Side chain swaps in a minibinder against molybdopterin-guanine dinucleotide biosynthesis protein A

The target is molybdopterin-guanine dinucleotide biosynthesis protein A from Paracoccaceae.

Target sequence: MRLISLMFAALIAVAAHADDEEGYYYPPVTTSEVFERTLAEAPAADRAVRIGFVTQVTRQQLEHPTPPRFAVFAKGEQAQEMIVIALDRDVFSTLYRARAVMAQLSAPARTTEFFVRNAVSDRATFYDMVKLMGFATLTLSDGETWSHRVTFR

Starting binder sequence: DDDEELFEVSAELVMRLAKFNKKMAKRIFKIYLSILFDDDDEELADDLFSSFVKSIRKRGDSEEEFKIFLPLLLEGFFEVFRERRRR

Modelled complex:
């Protein structure tokens, strides 16, 4: 793997430790909310559940022929910070549109391993499911002009 | 392992995006890399980079794919490094 070795050497030469500057890949939080609703007792959810969810949602997006309209990330040592960044500016042009997109994530979320194994109420919203997986925050952003943070209690 | 699977789908996402918008693909790659550096996990950052290189080789004509994606990966990597050192 000569090419991998060259890239590996270049990566090692970059020993950078960065500040947790949240504005690097999305702007500083412009609006926020706290989500406190509890629909049911959550089964134990750990880092693997949260990483698995991001992986499975991303895989589902790739199964469609159209380009993905947003990307989902998990940040933090326990993957407790969910981030959703728009790839199509119209997708997140307003907070209302962003919430509509999050509502559309409810159906694919229900098909992921955690929610298949741990049946969830038909009334659960995407925010309810994010909380059930143990995420502490969800940041929604267009990546350029605004970001919205949901803190789960 | 869970991180390996995440890195595989992340590489596929970036490669898919690069066919439509190379600037967006580089931006998404930089976000993946920045998160790992923010978590102070250089070993996972190396694994991410290696997974991207492996995915390029797996999915197409390796010479043509390397000509397209290698510059994107290298530019994204060094841009993240410079932006963090500037801080």
């Amino acid at each position: 793997m000569r090419l991998i070795s060259l890239m590996f050497a270049a990566l090692i030469a970059v020993a950078a430790h960065a500040d947790d500057e949240e504005g690097y890949y999305y702007p500083p939080v412009t609006t926020s909310e706290v989500f406190e609703r509890t629909l049911a007792e959550a089964p134990a959810a750990d880092r693997a559940v949260r990483i698995g969810f991001v992986t499975q949602v991303t895989r589902q997006q790739l199964e469609h022929p159209t380009p993905p309209r947003f990307a989902v990330f998990a940040k933090g040592e326990q993957a407790q910070e969910m981030i959703v960044i728009a790839l199509d500016r119209d997708v997140f042009s307003t907070l209302y549109r962003a919430r509509a997109v999050m509502a559309q994530l409810s159906a694919p979320a229900r098909t992921t391993e955690f929610f298949v194994r741990n049946a969830v109420s038909d009334r659960a919203t995407f925010y309810d499911m994010v909380k059930l997986m143990g995420f502490a925050t969800l940041t929604l952003s267009d990546g350029e002009t605004w970001s919205h943070r949901v803190t789960f209690r | 392992d869970d991180d390996e699977e995440l890195f595989e789908v992340s590489a596929e996402l970036v490669m898919r995006l690069a066919k439509f918008n190379k600037k967006m693909a580089k931006r998404i790659f930089k976000i993946y890399l920045s998160i790992l550096f923010d978590d102070d996990d250089e070993e996972l950052a190396d694994d991410l980079f290696s997974s991207f290189v492996k995915s390029i080789r797996k999915r197409g004509d390796s010479e043509e794919e390397f000509k397209i994606f290698l510059p994107l990966l290298l530019e994204g990597f060094f841009e993240v490094f410079r932006e963090r050192r500037r801080r």

Every structure and binding outcome here is a computed prediction, and none comes from a laboratory measurement.

The first candidate is S34I+F37W+F81Y. In the starting binder, S34 on helix 2 rests against target Y25, F37 grazes target L11 and A16, and F81 on helix 4 meets target V14. Predicted affinity is about unchanged, so the starting design remains the parent, the best design so far and the base for the next swaps. I34 still touches target Y25, while W37 and Y81 find no steady partner. The added bulk seems to bury little new surface.

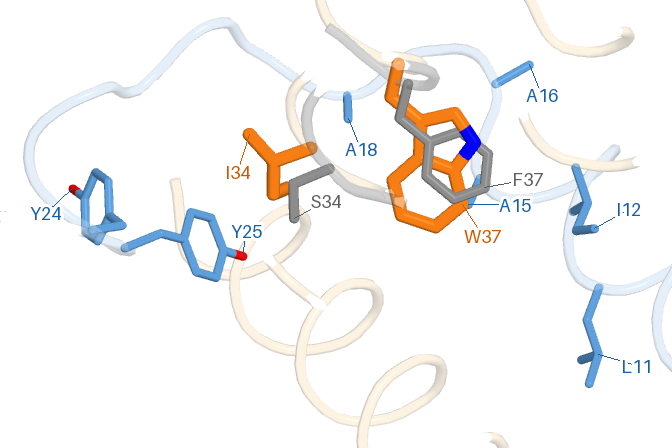
S34I and F37W near target L11, A16 and Y25, with old side chains in gray, new ones in orange and target residues in blue. Only one of the repeated predictions is pictured each time, with dashes for its possible hydrogen bonds; the text follows the consensus of the predictions, so the two can differ.

D46E lengthens an acidic side chain on binder helix 3 that only brushes target F8. Predicted affinity holds level, and the parent stays. E46 reaches target A9, and binder F77 picks up target I12, but a charged group probably has little to gain from this nonpolar stretch of helix.

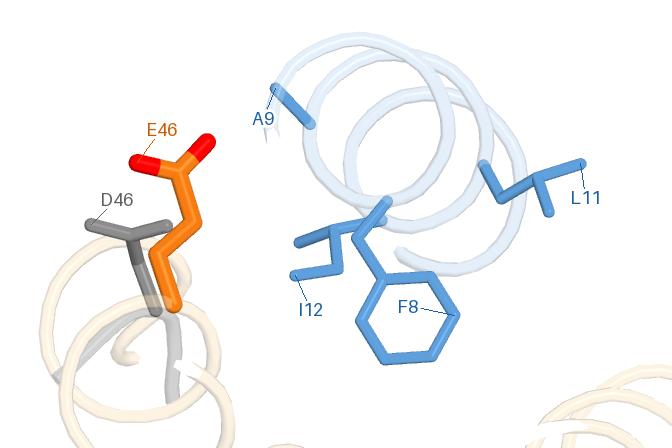
D46E beside target F8, A9, L11 and I12.

Next comes V9A+R16K+S34N. On binder helix 1, V9 sits against target T55, T58 and R59, while R16 lies on target L62 and hydrogen bonds to the backbone of L62 and H64. Binder S34 touches target Y25. Predicted affinity rises, and this candidate becomes the parent.

A9 keeps target T58 and R59. K16 bonds to the backbone of target Q61 and H64 and lies along L62 and P68. N34 touches target Y24 as well as Y25, with a backbone hydrogen bond to the latter. Elsewhere, binder A45 gains target I12 and binder R84 gains target Y24. Lysine plausibly suits its site by offering an amine to backbone carbonyls and a carbon chain to nonpolar neighbors, though the credit cannot be divided among the swaps.

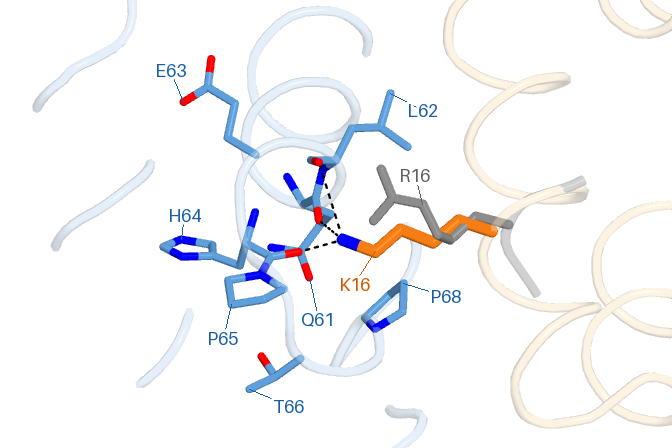
R16K among target Q61, L62, H64, T66 and P68.

F77L replaces a ring on binder helix 4 that contacts target F8, L11 and I12. Predicted affinity increases, and L77 is carried forward in the new parent. Leucine touches only target F8, so extra contact at this position is not the explanation. A smaller hydrophobic side chain may let the target's N-terminal helix settle more comfortably against the binder.

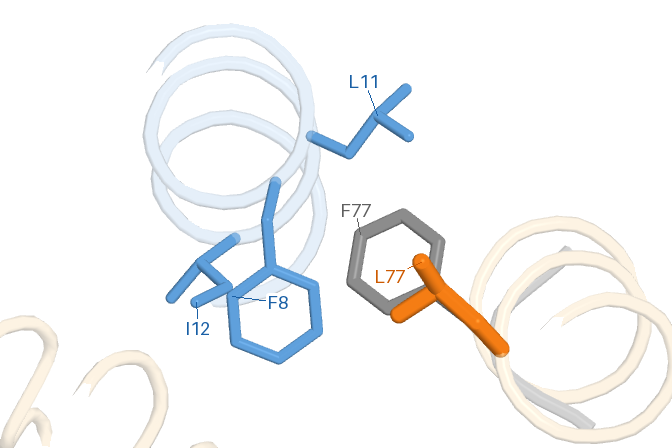
F77L next to target F8, L11 and I12.

E12M removes a charge from binder helix 1, where the glutamate leans on target L62. Predicted affinity falls. Methionine still meets L62, but target R59 loses its salt bridge to binder E8 and its contact with binder A9. The glutamate may help hold that arginine along an acidic face of the helix.

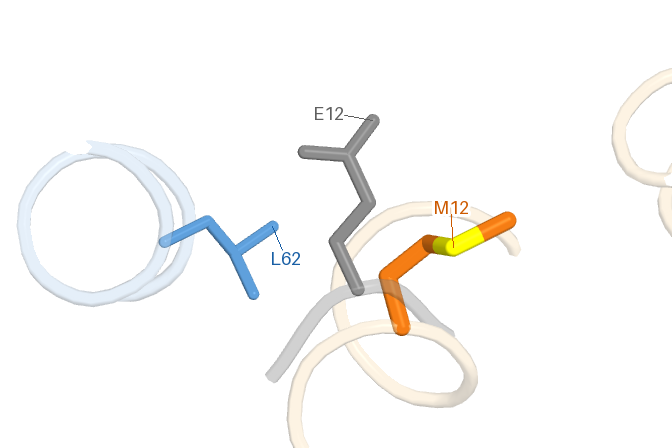
E12M beside target L62.

In M15I+N21D+I35L, binder M15 and N21 have no lasting target contact, whereas I35 on helix 2 nestles among target Y25, F73 and K75. The combination lowers predicted affinity. I15 and D21 remain off the interface and L35 keeps the same partners, so the contacts do not reveal the cause.

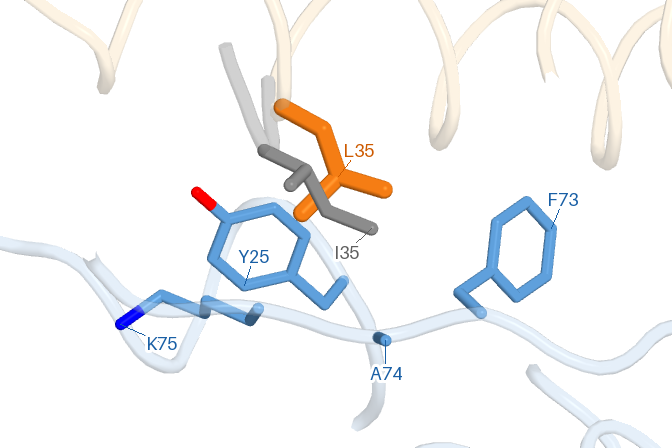
I35L among target Y25, F73, A74 and K75.

L13M+I35M+R87W alters three separate patches. Binder L13 touches target T58, L62 and P68, binder I35 touches target Y25, F73 and K75, and the binder's terminal R87 rests on target Y24. Predicted affinity decreases. M13 trades target L62 for Q61, M35 keeps its neighbors, W87 has no stable contact, and binder D39 stops packing against target G76. Flexible methionines may fit less snugly, but the lost Y24 contact could matter too.

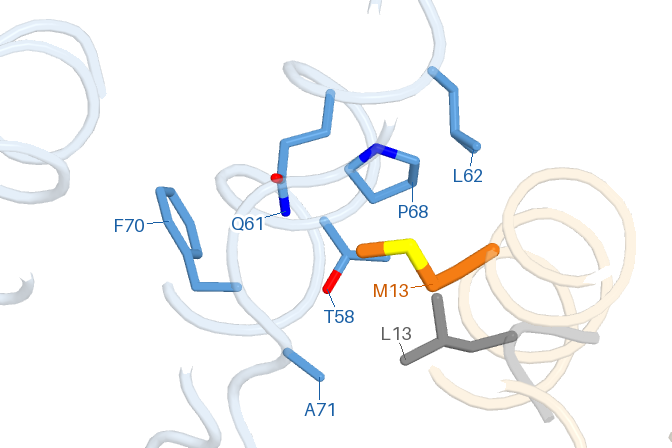
L13M near target T58, Q61, L62 and P68.

I35L now appears alone, at the binder position facing target Y25, F73 and K75. Predicted affinity falls. Leucine touches the same residues, although the distant salt bridge from binder E8 to target R59 disappears. Since the two side chains are equal in size and similarly hydrophobic, the likely difference is shape: isoleucine branches closer to the backbone, which may fit better against these aromatic rings.

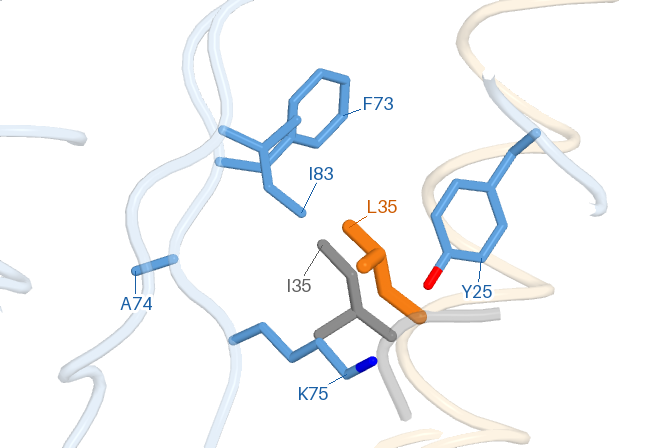
I35L with target Y25, F73, K75 and I83.

The next candidate is D39N+R84F+R87L. Binder D39, at the end of helix 2, hydrogen bonds to the backbone of target G76. Binder R84 and R87 both touch target Y24, and R84 also meets target A18. Predicted affinity falls sharply. The binder shifts position, N39 and L87 disengage, and F84 lands on target L11 and V14. Binder N34 also loses target Y24 and its bond to Y25. The original residues probably help position this side of the interface, though their separate roles are unresolved.

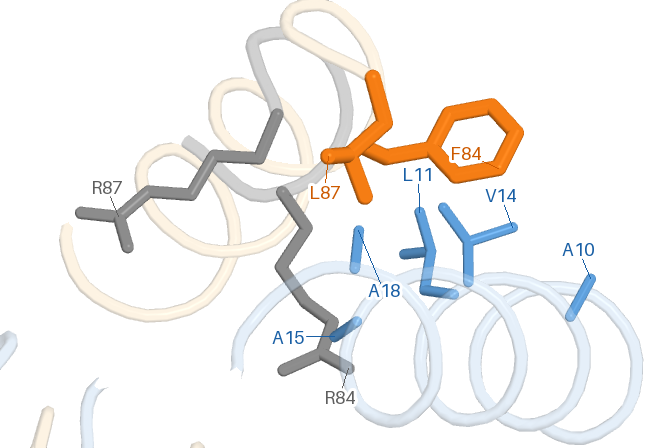
R84F and R87L near target L11, V14 and A18, with the old binder superimposed on the new pose.

F49K puts a lysine on binder helix 3, where phenylalanine lies against target I4 and F8. The result is a decrease in predicted affinity. K49 makes no steady contact, and binder E5 and E8 lose their salt bridges to target R59. A charged side chain presumably prefers water to the greasy patch that the ring covers in the parent.

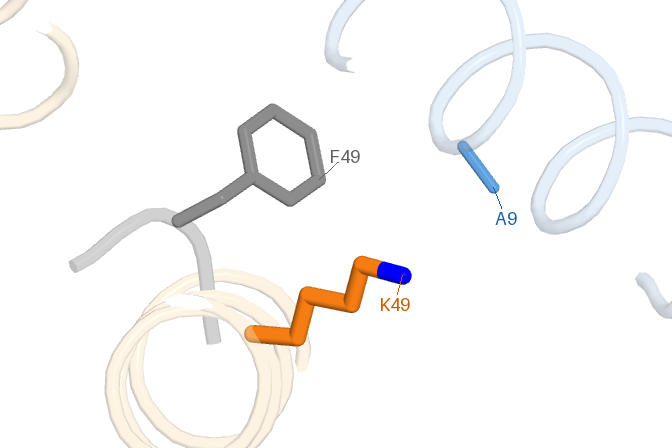
F49K near target A9, with the old binder superimposed on the new pose.

S10V changes a small polar residue on binder helix 1 that skims target T58. Predicted affinity falls. Valine makes the same glancing contact, while binder N34 loses its backbone hydrogen bond to target Y25. The local contacts offer no clear explanation.

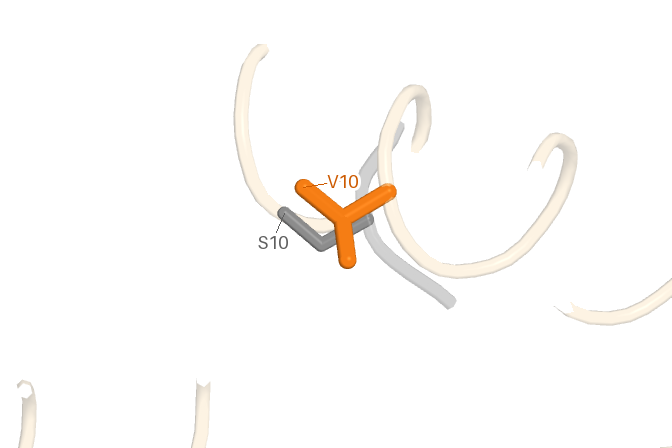
S10V, with no target residue near enough to be drawn.

E12A+E42A+F49P spans two binder helices. E12 on helix 1 touches target L62, while on helix 3, E42 touches target I12 and F49 covers target I4 and F8. Predicted affinity decreases. A12 keeps its partner, but A42 and P49 lose theirs. As with E12M, target R59 parts from binder E8 and A9. Proline may also distort helix 3, since it cannot donate a backbone hydrogen bond, so several causes are plausible.

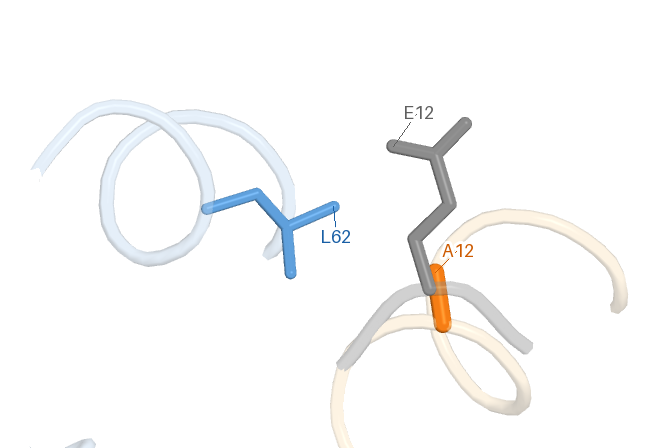
E12A beside target L62.

L6Q+K16M+L77M follows. Binder L6 sits on target I51 and V54, and binder L77 on target F8. Binder K16 bonds to the backbone of target Q61, H64 and T66 while lying across L62 and P68. There is a large fall in predicted affinity.

In a shifted pose, Q6 leaves target I51, reaches F73 and bonds to the backbone of A74. M16 touches target L62, P65 and P68 without any of lysine's hydrogen bonds, and M77 stays on target F8. Binder L13 loses target L62, and binder I28 loses target F73. Removing the lysine's amine is a reasonable suspect, but no candidate tests it alone.

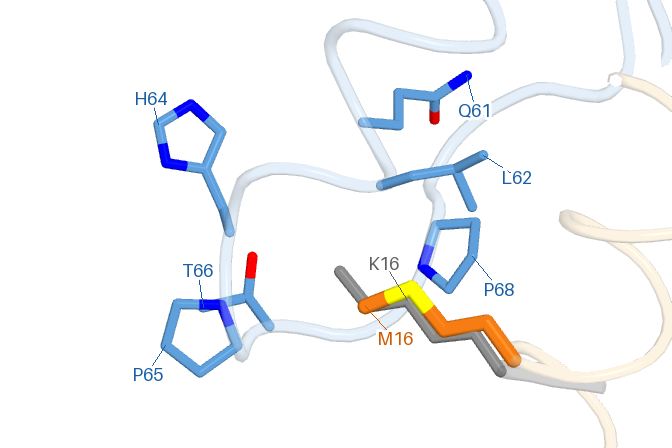
K16M among target Q61, L62, H64, P65 and P68.

L6Y places an aromatic ring on binder helix 1, where leucine meets target I51 and V54. Predicted affinity decreases. Tyrosine keeps both partners and adds a hydrogen bond to the backbone of target A74, but binder D39 lets go of nearby target G76. Both glutamine and tyrosine reach A74 in candidates predicted to bind less well, suggesting that this bond does not repay the rearrangements that accompany it.

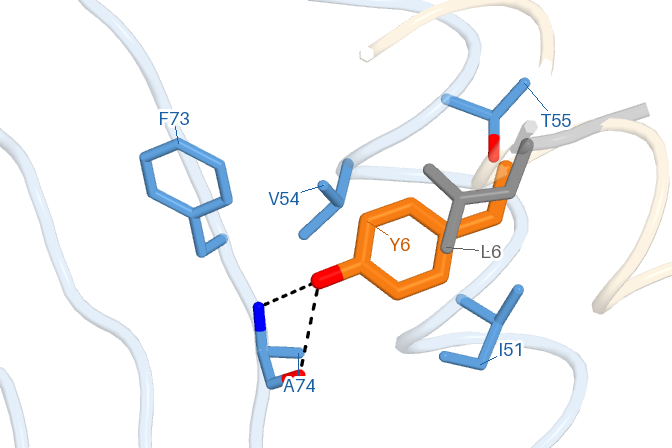
L6Y near target I51, V54, F73 and A74.

L13Y makes the same substitution two turns along the helix, where leucine contacts target T58, L62 and P68. Predicted affinity stays about the same, and the parent keeps L13. Tyrosine gives up target L62, adds Q61 and A71, and bonds to the backbone of F70, while binder L6 loses target V54. The site apparently has room for a ring, with gains and losses roughly canceling.

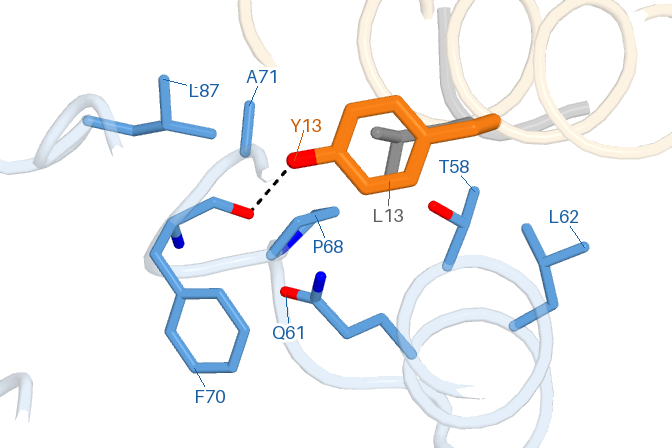
L13Y among target T58, Q61, P68, F70 and A71.

In I35L+A45P+I68S, binder I35 faces target Y25, F73 and K75, A45 on binder helix 3 tucks against target F8 and I12, and I68 on binder helix 4 has no regular target partner. Predicted affinity falls. L35 retains its neighbors, P45 loses contact, S68 remains off the interface, and binder D39 releases target G76. I35L is unfavorable on its own, and a proline within a helix may add to the cost.

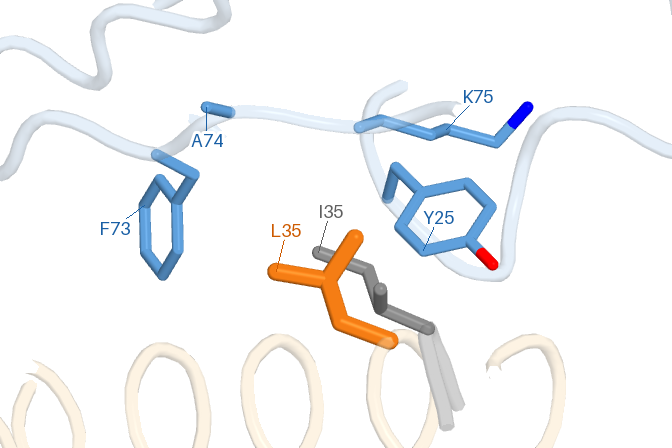
I35L near target Y25, F73 and K75, with the old binder superimposed on the new pose.

R27K exchanges one positive residue for another on binder helix 2, where arginine lies against target G143 and forms a salt bridge with E144. Predicted affinity decreases. Lysine stays by target G143 and bonds to its backbone, but no longer engages E144. Arginine's longer reach and broad charged tip seem better matched to this acidic loop.

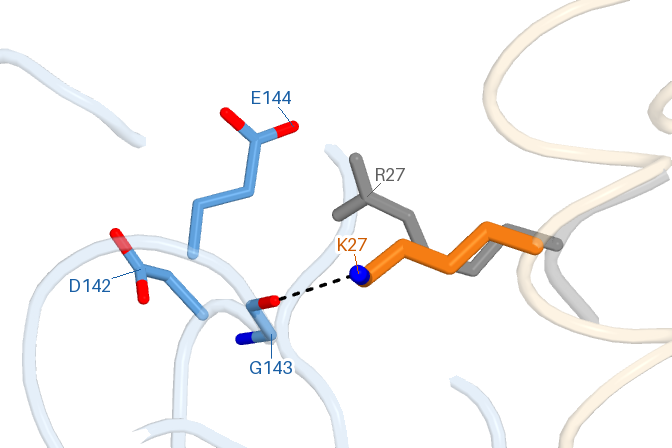
R27K beside target D142, G143 and E144.

D38N neutralizes an aspartate on binder helix 2 that hydrogen bonds to target Y25 and sits near the like charge of target E21. Predicted affinity falls steeply. N38 holds no steady contact and the binder moves, breaking the bonds from binder N34 to target Y25 and from binder D39 to target G76. A carboxylate accepts hydrogen bonds more strongly than an amide does, and that link to Y25 probably outweighs any relief from repulsion.

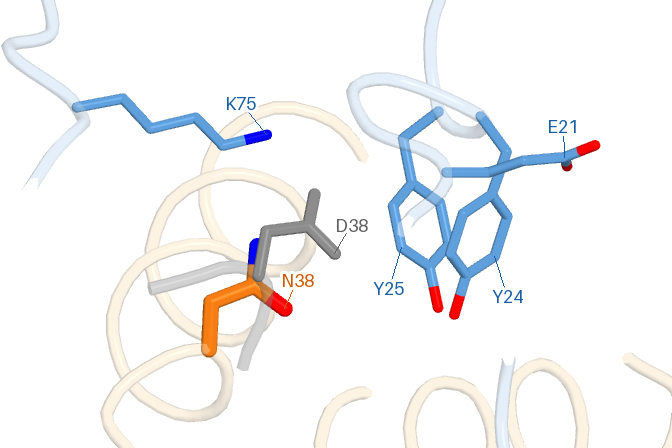
D38N near target E21, Y24, Y25 and K75.

E8S+I28L+E42A changes three binder helices. E8 forms a salt bridge with target R59, I28 sits among target A71, F73, I85 and L87, and E42 touches target I12. Predicted affinity decreases. S8 and A42 make only faint contact, L28 keeps just target A71, and binder I31 slips off target F73. Poorer packing on the target's strands is a likely contributor, although the lost salt bridge could share the blame.

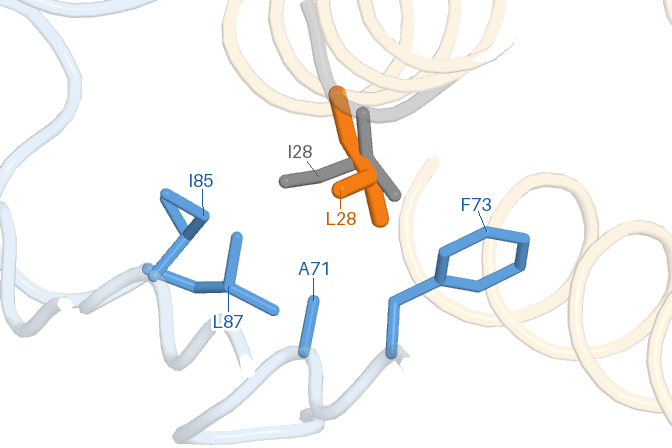
I28L among target A71, F73, I85 and L87.

The best design overall is the parent carrying V9A+R16K+S34N+F77L. Its predicted affinity is higher than that of the starting binder, and its interface is modeled with confidence.

Final binder sequence: DDDEELFEASAELVMKLAKFNKKMAKRIFKIYLNILFDDDDEELADDLFSSFVKSIRKRGDSEEEFKIFLPLLLEGLFEVFRERRRR

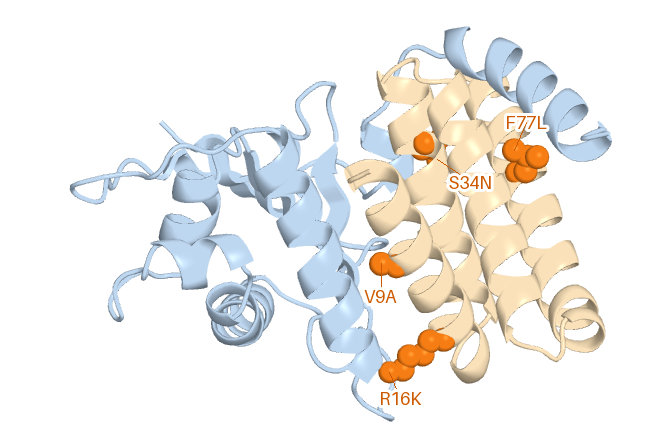
The whole final complex, with the target in pale blue, the binder in pale orange and side chains that differ from the start as orange spheres.

The predictions favor a binder whose helix 2 lays closely fitted hydrophobic side chains, I28, I31 and I35, across the surface around target F73. Shape matters there, since even leucine is a poorer choice at position 35. Polar residues flank that patch: arginine at 27 for target E144, asparagine at 34 beside target Y24 and Y25, aspartate at 39 for target G76, and above all aspartate at 38 for target Y25.

On binder helix 1, the favored pattern is leucine at 6 for target I51 and V54, leucine or tyrosine at 13 near target T58 and P68, and glutamates at 5, 8 and 12 around target R59 and L62. Alanine at 9 and a backbone-binding lysine at 16 are supported only as a set with N34. The target's N-terminal helix is best met by nonpolar residues, with phenylalanine at binder position 49 and the smaller leucine at 77 both against target F8.

The predictions argue against neutralizing binder D38, putting lysine at 49 or valine at 10, and, on the evidence of combined swaps, placing proline in helix 3 or replacing D39 together with R84 and R87. They favor preserving the fit of the whole interface over adding a contact at any one position.